Client: The target is a phenylacetic acid degradation protein: MKKIKQFFATEDLFARHAGIELLEVKPGWAKASMKIEPFHYNGAKTVHGGAIFTLADFTFAVASNSHGTLAMGINTSVSFVKAATKGTLYAEAGEQALNPKLASYLVQITDDNNDVVAIFQGMVYRKNQPLIPADYDALEQV

The starting nanobody, numbered sequentially, is: QVQLVESGGGLVQVGGSLRLSCVVSGSIEIILNLGWYRQAPGKRREMVADIFLFGSTKYAGSVKGRFTISRDNAKKTSYLQMNNVKPEDTGVYYCRLASVGSYWGQGTQVTVSS

A model of the two together, with the target as the first chain:
Amino acid sequence: MKKIKQFFATEDLFARHAGIELLEVKPGWAKASMKIEPFHYNGAKTVHGGAIFTLADFTFAVASNSHGTLAMGINTSVSFVKAATKGTLYAEAGEQALNPKLASYLVQITDDNNDVVAIFQGMVYRKNQPLIPADYDALEQV
Amino acid sequence: QVQLVESGGGLVQVGGSLRLSCVVSGSIEIILNLGWYRQAPGKRREMVADIFLFGSTKYAGSVKGRFTISRDNAKKTSYLQMNNVKPEDTGVYYCRLASVGSYWGQGTQVTVSS
């Protein structure tokens, strides 16, 4: 788990640019946060759906790759159910099904009031290869 | 329609224990997050505990280590185990369902006596 957490914390440059912080990883499960900043806003001054999607998608990617096997998203959907304007958004992804080739995940996005902001569903195709390739030049991190 | 029914409230002595239950009934496709909130007279309703869809929990600092939230998805029920209760735990306890929107129970009174 520590190697996978470190890998995502350093190698997902888009999530890092969006201000997404990976909080915790367990097999088939992940939690992340995103502190809301003005650059997340759409024209109506609420958090852009794309920013919420990015948070959900990142957390989904971590949870689905947490088994160490490379897993690639093949289908996602999101429902936005509450506007967000300030504070911090939290994403929690949980595995719903795990098969040799396919796996499915639910992600919920909540705010500081523990209200549901968005519900996300994703499916991955699992490849017979490691997430972290053998030639990856990174020292084992504690 | 979605209904939340609390039970288990009542009088409890300082240092004692009480278990609250909340049953969710009605036409709801998915039960996402369940929680317990409380309100003392003249105060705002405050979060006590939340249990999220995948079993992670949050607690108010004032109850951490003393209260435990759990859920039984098959029974559509959340539980609040209240241990080592204090006078400041007195209030009306409300069950909350956070899904698409929020749903609340009618509340159950908990009174902690010396």
């Amino acid at each position: 788990m520590k190697k996978i957490k470190q890998f995502f914390a350093t190698e997902d440059l888009f999530a890092r640019h969006a201000g997404i912080e990976l909080l915790e990883v367990k097999p088939g499960w992940a939690k992340a946060s995103m502190k809301i900043e003005p650059f997340h806003y759409n024209g109506a001054k609420t958090v852009h759906g794309g920013a919420i999607f990015t948070l959900a998608d990142f957390t989904f990617a971590v949870a689905s790759n947490s088994h160490g096997t490379l897993a690639m998203g093949i289908n996602t959907s999101v429902s936005f159910v509450k506007a967000a304007t300030k504070g911090t958004l939290y994403a929690e992804a949980g595995e719903q099904a795990l098969n040799p080739k396919l796996a499915s995940y639910l992600v919920q996005i909540t705010d500081d009031n523990n209200d549901v902001v968005a519900i996300f569903q994703g499916m991955v195709y699992r490849k017979n290869q490691p997430l972290i390739p053998a030639d990856y030049d990174a020292l084992e991190q504690v | 329609q979605v209904q939340l029914v609390e039970s288990g409230g009542g009088l409890v002595q300082v240092g004692g224990s009480l278990r609250l239950s909340c049953v969710v009934s009605g036409s709801i496709e998915i039960i996402l997050n369940l929680g317990w909130y409380r309100q003392a007279p003249g105060k705002r309703r405050e979060m006590v505990a939340d249990i999220f869809l995948f079993g992670s929990t949050k607690y108010a600092g004032s109850v951490k280590g003393r209260f435990t939230i759990s859920r039984d998805n098959a029974k559509k029920t959340s539980y609040l185990q209240m241990n080592n209760v204090k006078p400041e735990d007195t209030g009306v306890y409300y069950c909350r369902l956070a899904s698409v929107g929020s749903y609340w129970g009618q509340g159950t009174q908990v009174t902690v006596s010396s």

Consultant: Every structure and binding effect here is a computed prediction, not a measurement.

Client: The first variant changes the binder's CDR2: phenylalanine 52 to leucine and serine 56 to glutamine. Phe52 rests against target Thr110 and Asn114, and Ser56 hydrogen-bonds to target Glu92. Is it a stronger binder?

Consultant: No, it is predicted to be weaker. No reliable pose emerges, so the contacts cannot say why.

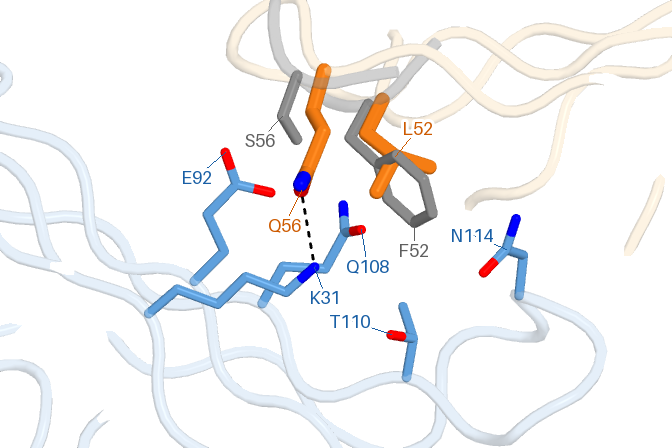
Phenylalanine 52 to leucine and serine 56 to glutamine, old side chains gray and new orange, with target Glu92, Thr110 and Asn114 in blue. These views use one predicted model apiece and draw its polar contacts as dashes; only those that persist from model to model count as bonds in the text.

Client: What do you predict for asparagine 33 to leucine in CDR1, with phenylalanine 54 to tyrosine in CDR2? Asn33 hydrogen-bonds to target Gln108, and Phe54 lies on target Glu92, Ala93, Gly94 and Leu106.

Consultant: Probably weaker engagement. The pose is uncertain, but leucine cannot make that side-chain hydrogen bond, which may contribute.

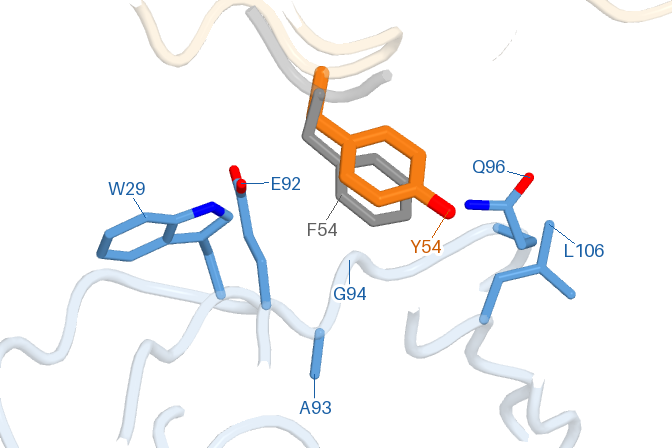
Phenylalanine 54 to tyrosine, overlaid on the earlier pose, with target Glu92, Gly94 and Leu106.

Client: In CDR2, Asp50 touches and hydrogen-bonds to target Asn114. Is aspartate 50 to asparagine a gain-of-binding mutation?

Consultant: Yes, the predicted gain is large, and this becomes the running best. Asn50 keeps the contact without the bond, while binder Asn33 and Lys58 gain bonds to the target backbone at Asn114 and Asp112, respectively. Removing a negative charge probably suits this target loop, which carries Asp112 and Asp115.

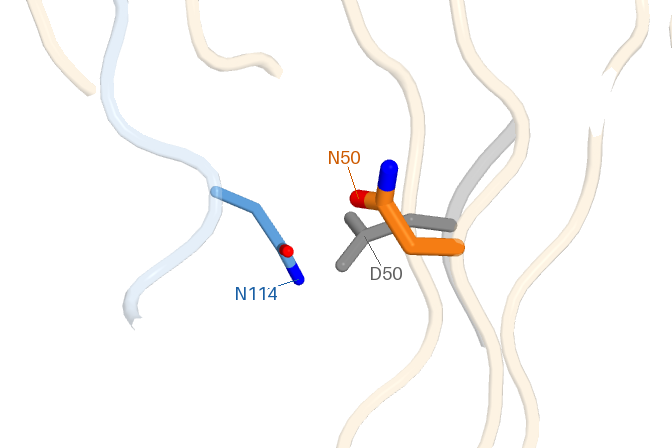
Aspartate 50 to asparagine, with target Asn114.

Client: Next come leucine 53 to arginine in CDR2 and serine 102 to threonine in CDR3. Leu53 grazes target Leu106 and Gln108, and Ser102 has no lasting contact. Which way does binding move?

Consultant: Upward in the prediction, so both join the running best. Arg53 grazes the same residues, and Thr102 brushes target Asp115. Such light contacts do not explain the gain.

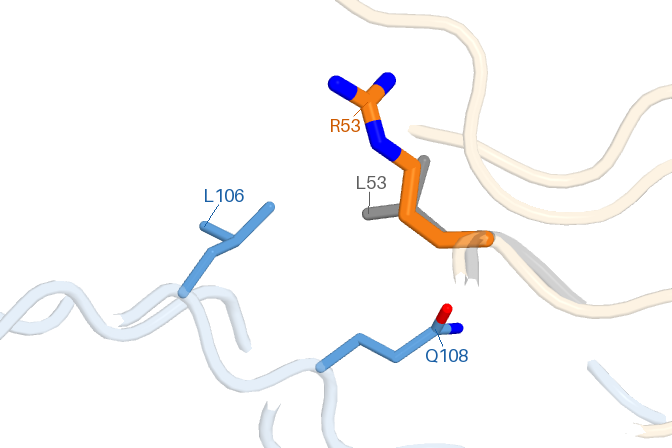
Leucine 53 to arginine, with target Leu106 and Gln108.

Client: Binder Asn50 sits against target Asn114. What does reverting asparagine 50 to aspartate do to affinity?

Consultant: It reduces predicted affinity. Asp50 hardly reaches target Asn114, and binder Asn33 loses its bond to that residue's backbone. This again suggests that the acidic loop disfavours a negative neighbour.

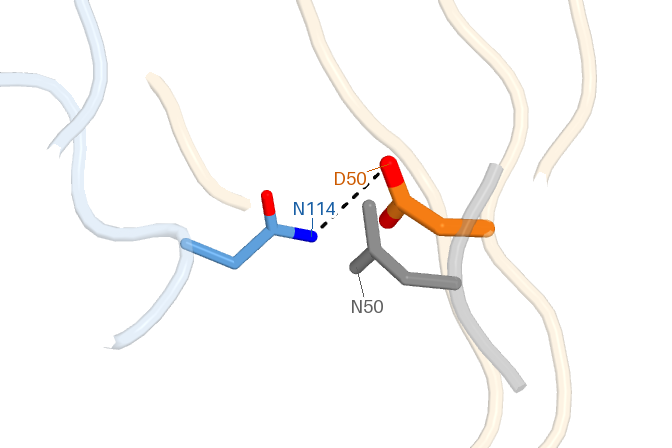
Asparagine 50 to aspartate, with target Asn114.

Client: Does asparagine 33 to histidine, with serine 99 to threonine in CDR3, favour binding? Asn33 bonds to target Gln108 and the Asn114 backbone, while Ser99 skims target Val116.

Consultant: The pair strongly disfavours predicted binding. There is no dependable pose, but histidine's ring may fit poorly where asparagine bonds.

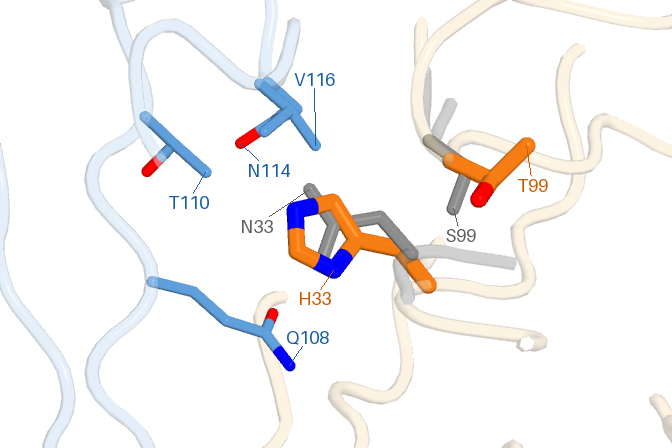
Asparagine 33 to histidine and serine 99 to threonine, with target Gln108, Asn114 and Val116.

Client: In CDR3, Ala98 lightly touches target Asn114, Asp115 and Val116, and Thr102 brushes Asp115. Do alanine 98 to asparagine and threonine 102 to arginine make a stronger binder?

Consultant: No, a weaker one is predicted. Asn98 bonds to target Asp115 and the Asn114 backbone, and Arg102 grazes target Lys82 and Asp115. However, binder Arg96 loses its bond to the target's Asn113 backbone, so the new bonds may displace a more useful one.

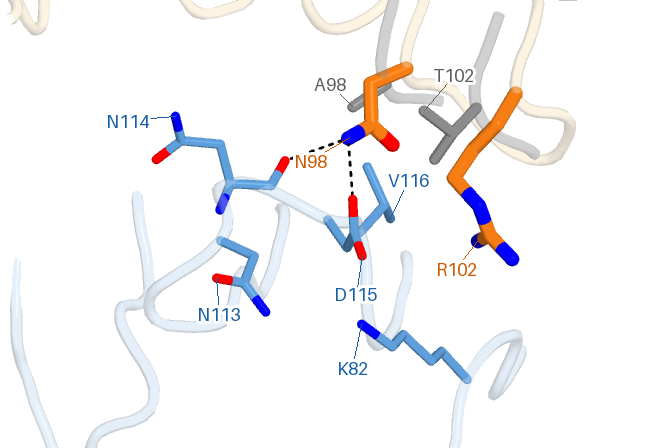
Alanine 98 to asparagine and threonine 102 to arginine, with target Lys82, Asn114 and Asp115.

Client: What follows from leucine 32 to proline in CDR1, with threonine 102 to asparagine? Leu32 nestles against target Val116 and Ile119, while Thr102 just reaches target Asp115.

Consultant: Much weaker engagement is expected. Asn102 keeps the light contact, but Pro32 makes no stable one, and binder Asn33 loses its bond to the target backbone. Lost hydrophobic packing is a plausible cause, though the mutations are not separated.

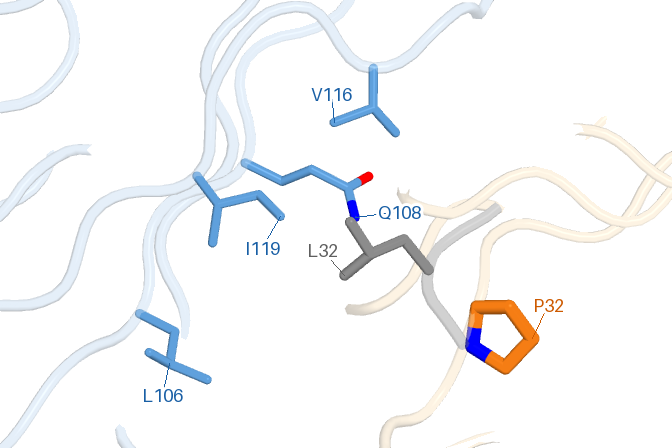
Leucine 32 to proline, with target Val116 and Ile119.

Client: Binder Ser99 only skims target Val116. Does serine 99 to alanine count as a gain?

Consultant: No, it loses predicted binding. Ala99 skims the same residue, so the contacts leave this unexplained.

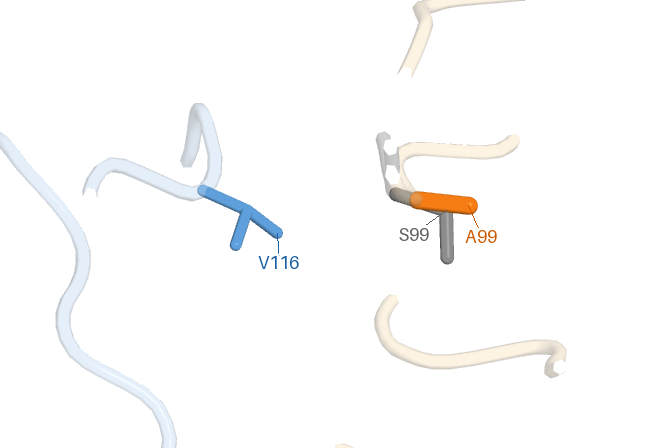
Serine 99 to alanine, with target Val116.

Client: Which direction does binding take with asparagine 33 to tyrosine alone? Asn33 bonds to target Gln108 and the Asn114 backbone.

Consultant: Steeply downward, as modelled. The variant cannot be placed confidently. Tyrosine is probably too bulky for a site suited to a small amide.

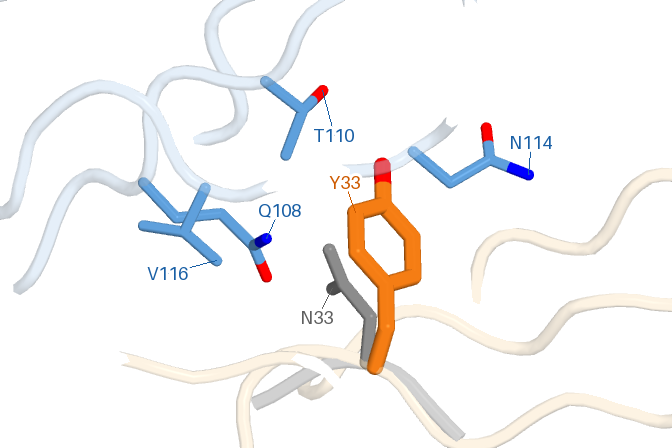
Asparagine 33 to tyrosine, overlaid on the earlier pose, with target Gln108, Thr110 and Asn114.

Client: What do asparagine 50 to histidine and phenylalanine 52 to histidine do to affinity? The old residues lean on target Asn114 and Thr110, respectively.

Consultant: They leave predicted affinity about the same, and the running best stands. Both histidines bond to target Asn114, and His52 also to target Glu92 and Gln108. Binder Asn33 and Lys58 lose their bonds to the target backbone, so gains and losses may cancel.

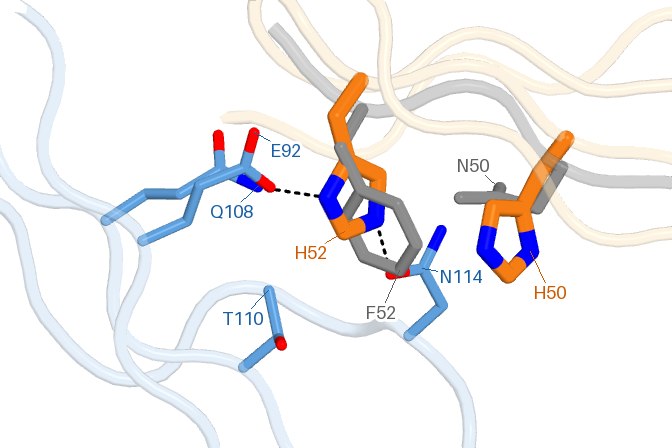
Asparagine 50 and phenylalanine 52 to histidine, with target Glu92, Gln108 and Asn114.

Client: Starting from those same contacts, does asparagine 50 to aspartate with phenylalanine 52 to tyrosine favour binding or disfavour it?

Consultant: It disfavours it, by prediction. Both new residues bond to target Asn114, and Tyr52 meets target Glu92, but binder Asn33 and Lys58 again lose their bonds to the target backbone. The returning negative charge is the likely liability.

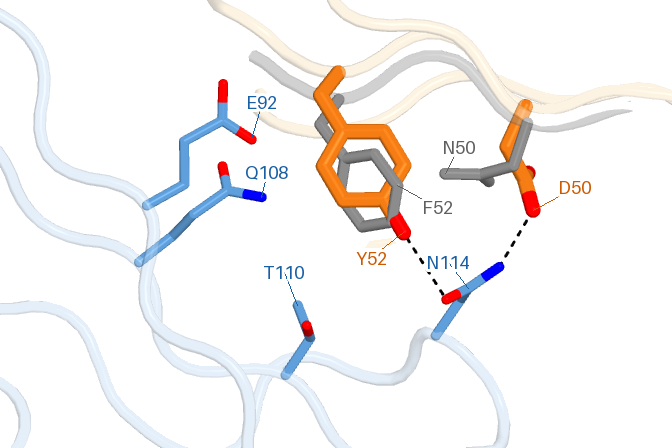
Asparagine 50 to aspartate and phenylalanine 52 to tyrosine, with target Glu92 and Asn114.

Client: Is a variant with phenylalanine 52 to tyrosine and serine 56 to alanine stronger? Phe52 rests on target Thr110, and Ser56 bonds to target Glu92.

Consultant: Yes, it is predicted to be stronger and becomes the running best. Tyr52 spreads over target Tyr90, Glu92, Gln108 and Thr110. Ala56 fits against target Lys31 and Glu92, bonding to the latter through its own backbone. Binder Asn33 gains a bond to target Thr110, and framework Tyr37 to target Asn114. Broader packing across the strands may explain the gain, though neither mutation can take sole credit.

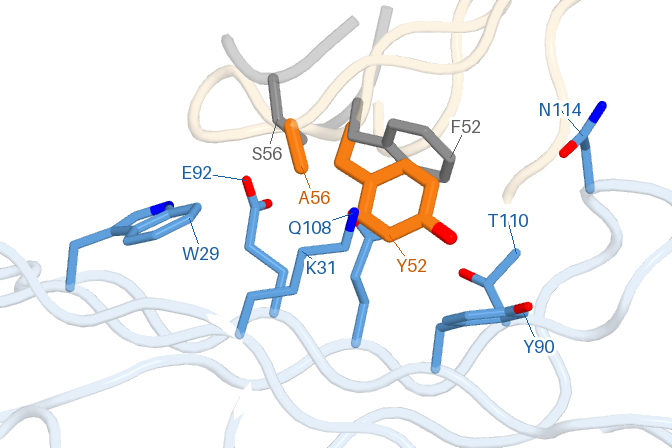
Phenylalanine 52 to tyrosine and serine 56 to alanine, with target Lys31, Tyr90, Glu92 and Thr110.

Client: What do you expect from arginine 53 to asparagine with serine 99 to isoleucine? Arg53's backbone bonds to target Glu92 and Gln108, and Ser99 skims target Val116.

Consultant: Far weaker engagement is predicted. Without a trustworthy pose the cause stays open, although every replacement of binder Ser99 so far accompanies a loss.

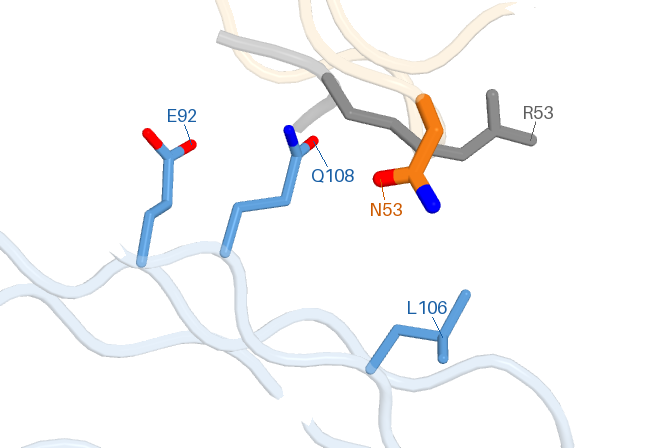
Arginine 53 to asparagine, with target Glu92, Leu106 and Gln108.

Client: Binder Ala56 touches target Lys31 and Glu92, with a backbone bond to the latter. Is alanine 56 to glutamate a gain-of-binding mutation?

Consultant: No, the computed loss is large. Glu56 forms a salt bridge with target Lys31, but the pose shifts: binder Leu32 leaves target Val116 and Ile119, and binder Asn33 loses its bond to target Gln108. A longer, negative side chain may be unwelcome beside target Glu92.

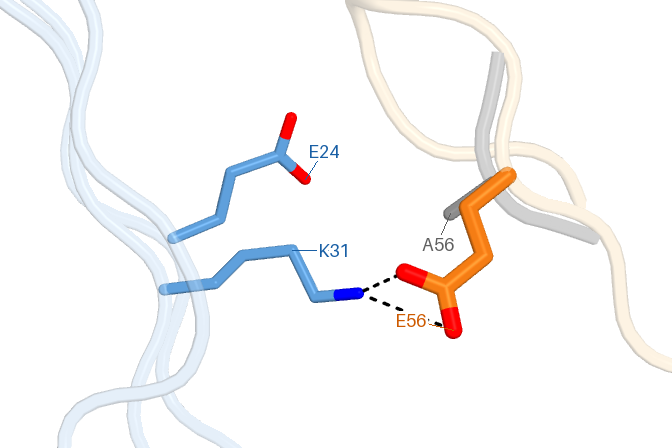
Alanine 56 to glutamate, the old binder overlaid on the new pose, with target Glu24 and Lys31.

Client: Does leucine 32 to valine, with arginine 96 to methionine in CDR3, favour binding? Leu32 contacts target Val116 and Ile119. Arg96 forms a salt bridge with target Asp115 and bonds to the target backbone at Asn113 and Asn114.

Consultant: The pair heavily disfavours predicted binding, and no clear pose emerges. Methionine cannot replace arginine's polar contacts and valine has less reach than leucine, so either could be responsible.

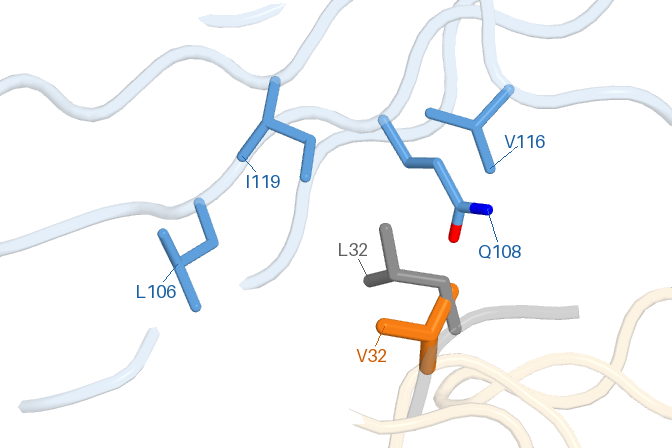
Leucine 32 to valine, with target Val116 and Ile119.

Client: Which design is best overall?

Consultant: The one carrying aspartate 50 to asparagine, phenylalanine 52 to tyrosine, leucine 53 to arginine, serine 56 to alanine and serine 102 to threonine. It is predicted to bind far better than the starting design, with moderate confidence in its interface: QVQLVESGGGLVQVGGSLRLSCVVSGSIEIILNLGWYRQAPGKRREMVANIYRFGATKYAGSVKGRFTISRDNAKKTSYLQMNNVKPEDTGVYYCRLASVGTYWGQGTQVTVSS

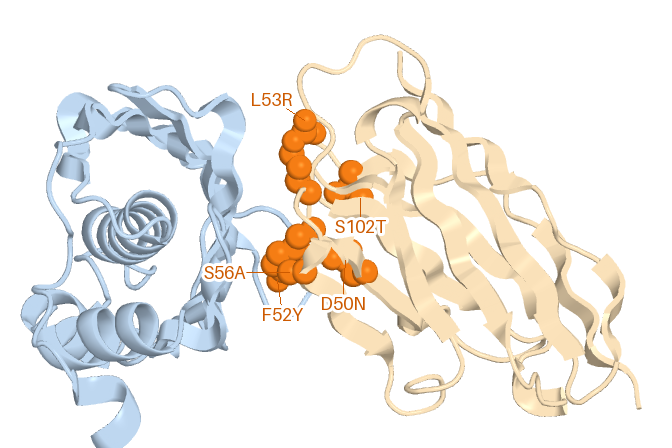
The final complex, target pale blue and binder pale orange, with side chains that differ from the start as orange spheres.

Client: What does this target want from a binder?

Consultant: The predictions favour packing across its strands and polar contacts with its acidic loop. In CDR1, that means hydrophobic Leu32 against target Val116 and Ile119, and the small amide of Asn33 bonding to target Gln108, Thr110 and Asn114. In CDR2, aromatic Tyr52 and Phe54 and small Ala56 cover the strands, while the binder backbone bonds to target Glu92. At the loop, they favour neutral Asn50 beside target Asn114, Lys58 bonding to the target's Asp112 backbone, and positive Arg96 paired with target Asp115.

They argue against acidic residues at binder positions 50 and 56, bulk at 33, and replacing Ser99. Changing Leu32 or Arg96 also looks risky, though that evidence comes from paired mutations. A new hydrogen bond or salt bridge need not improve predicted binding when established contacts are lost along the way.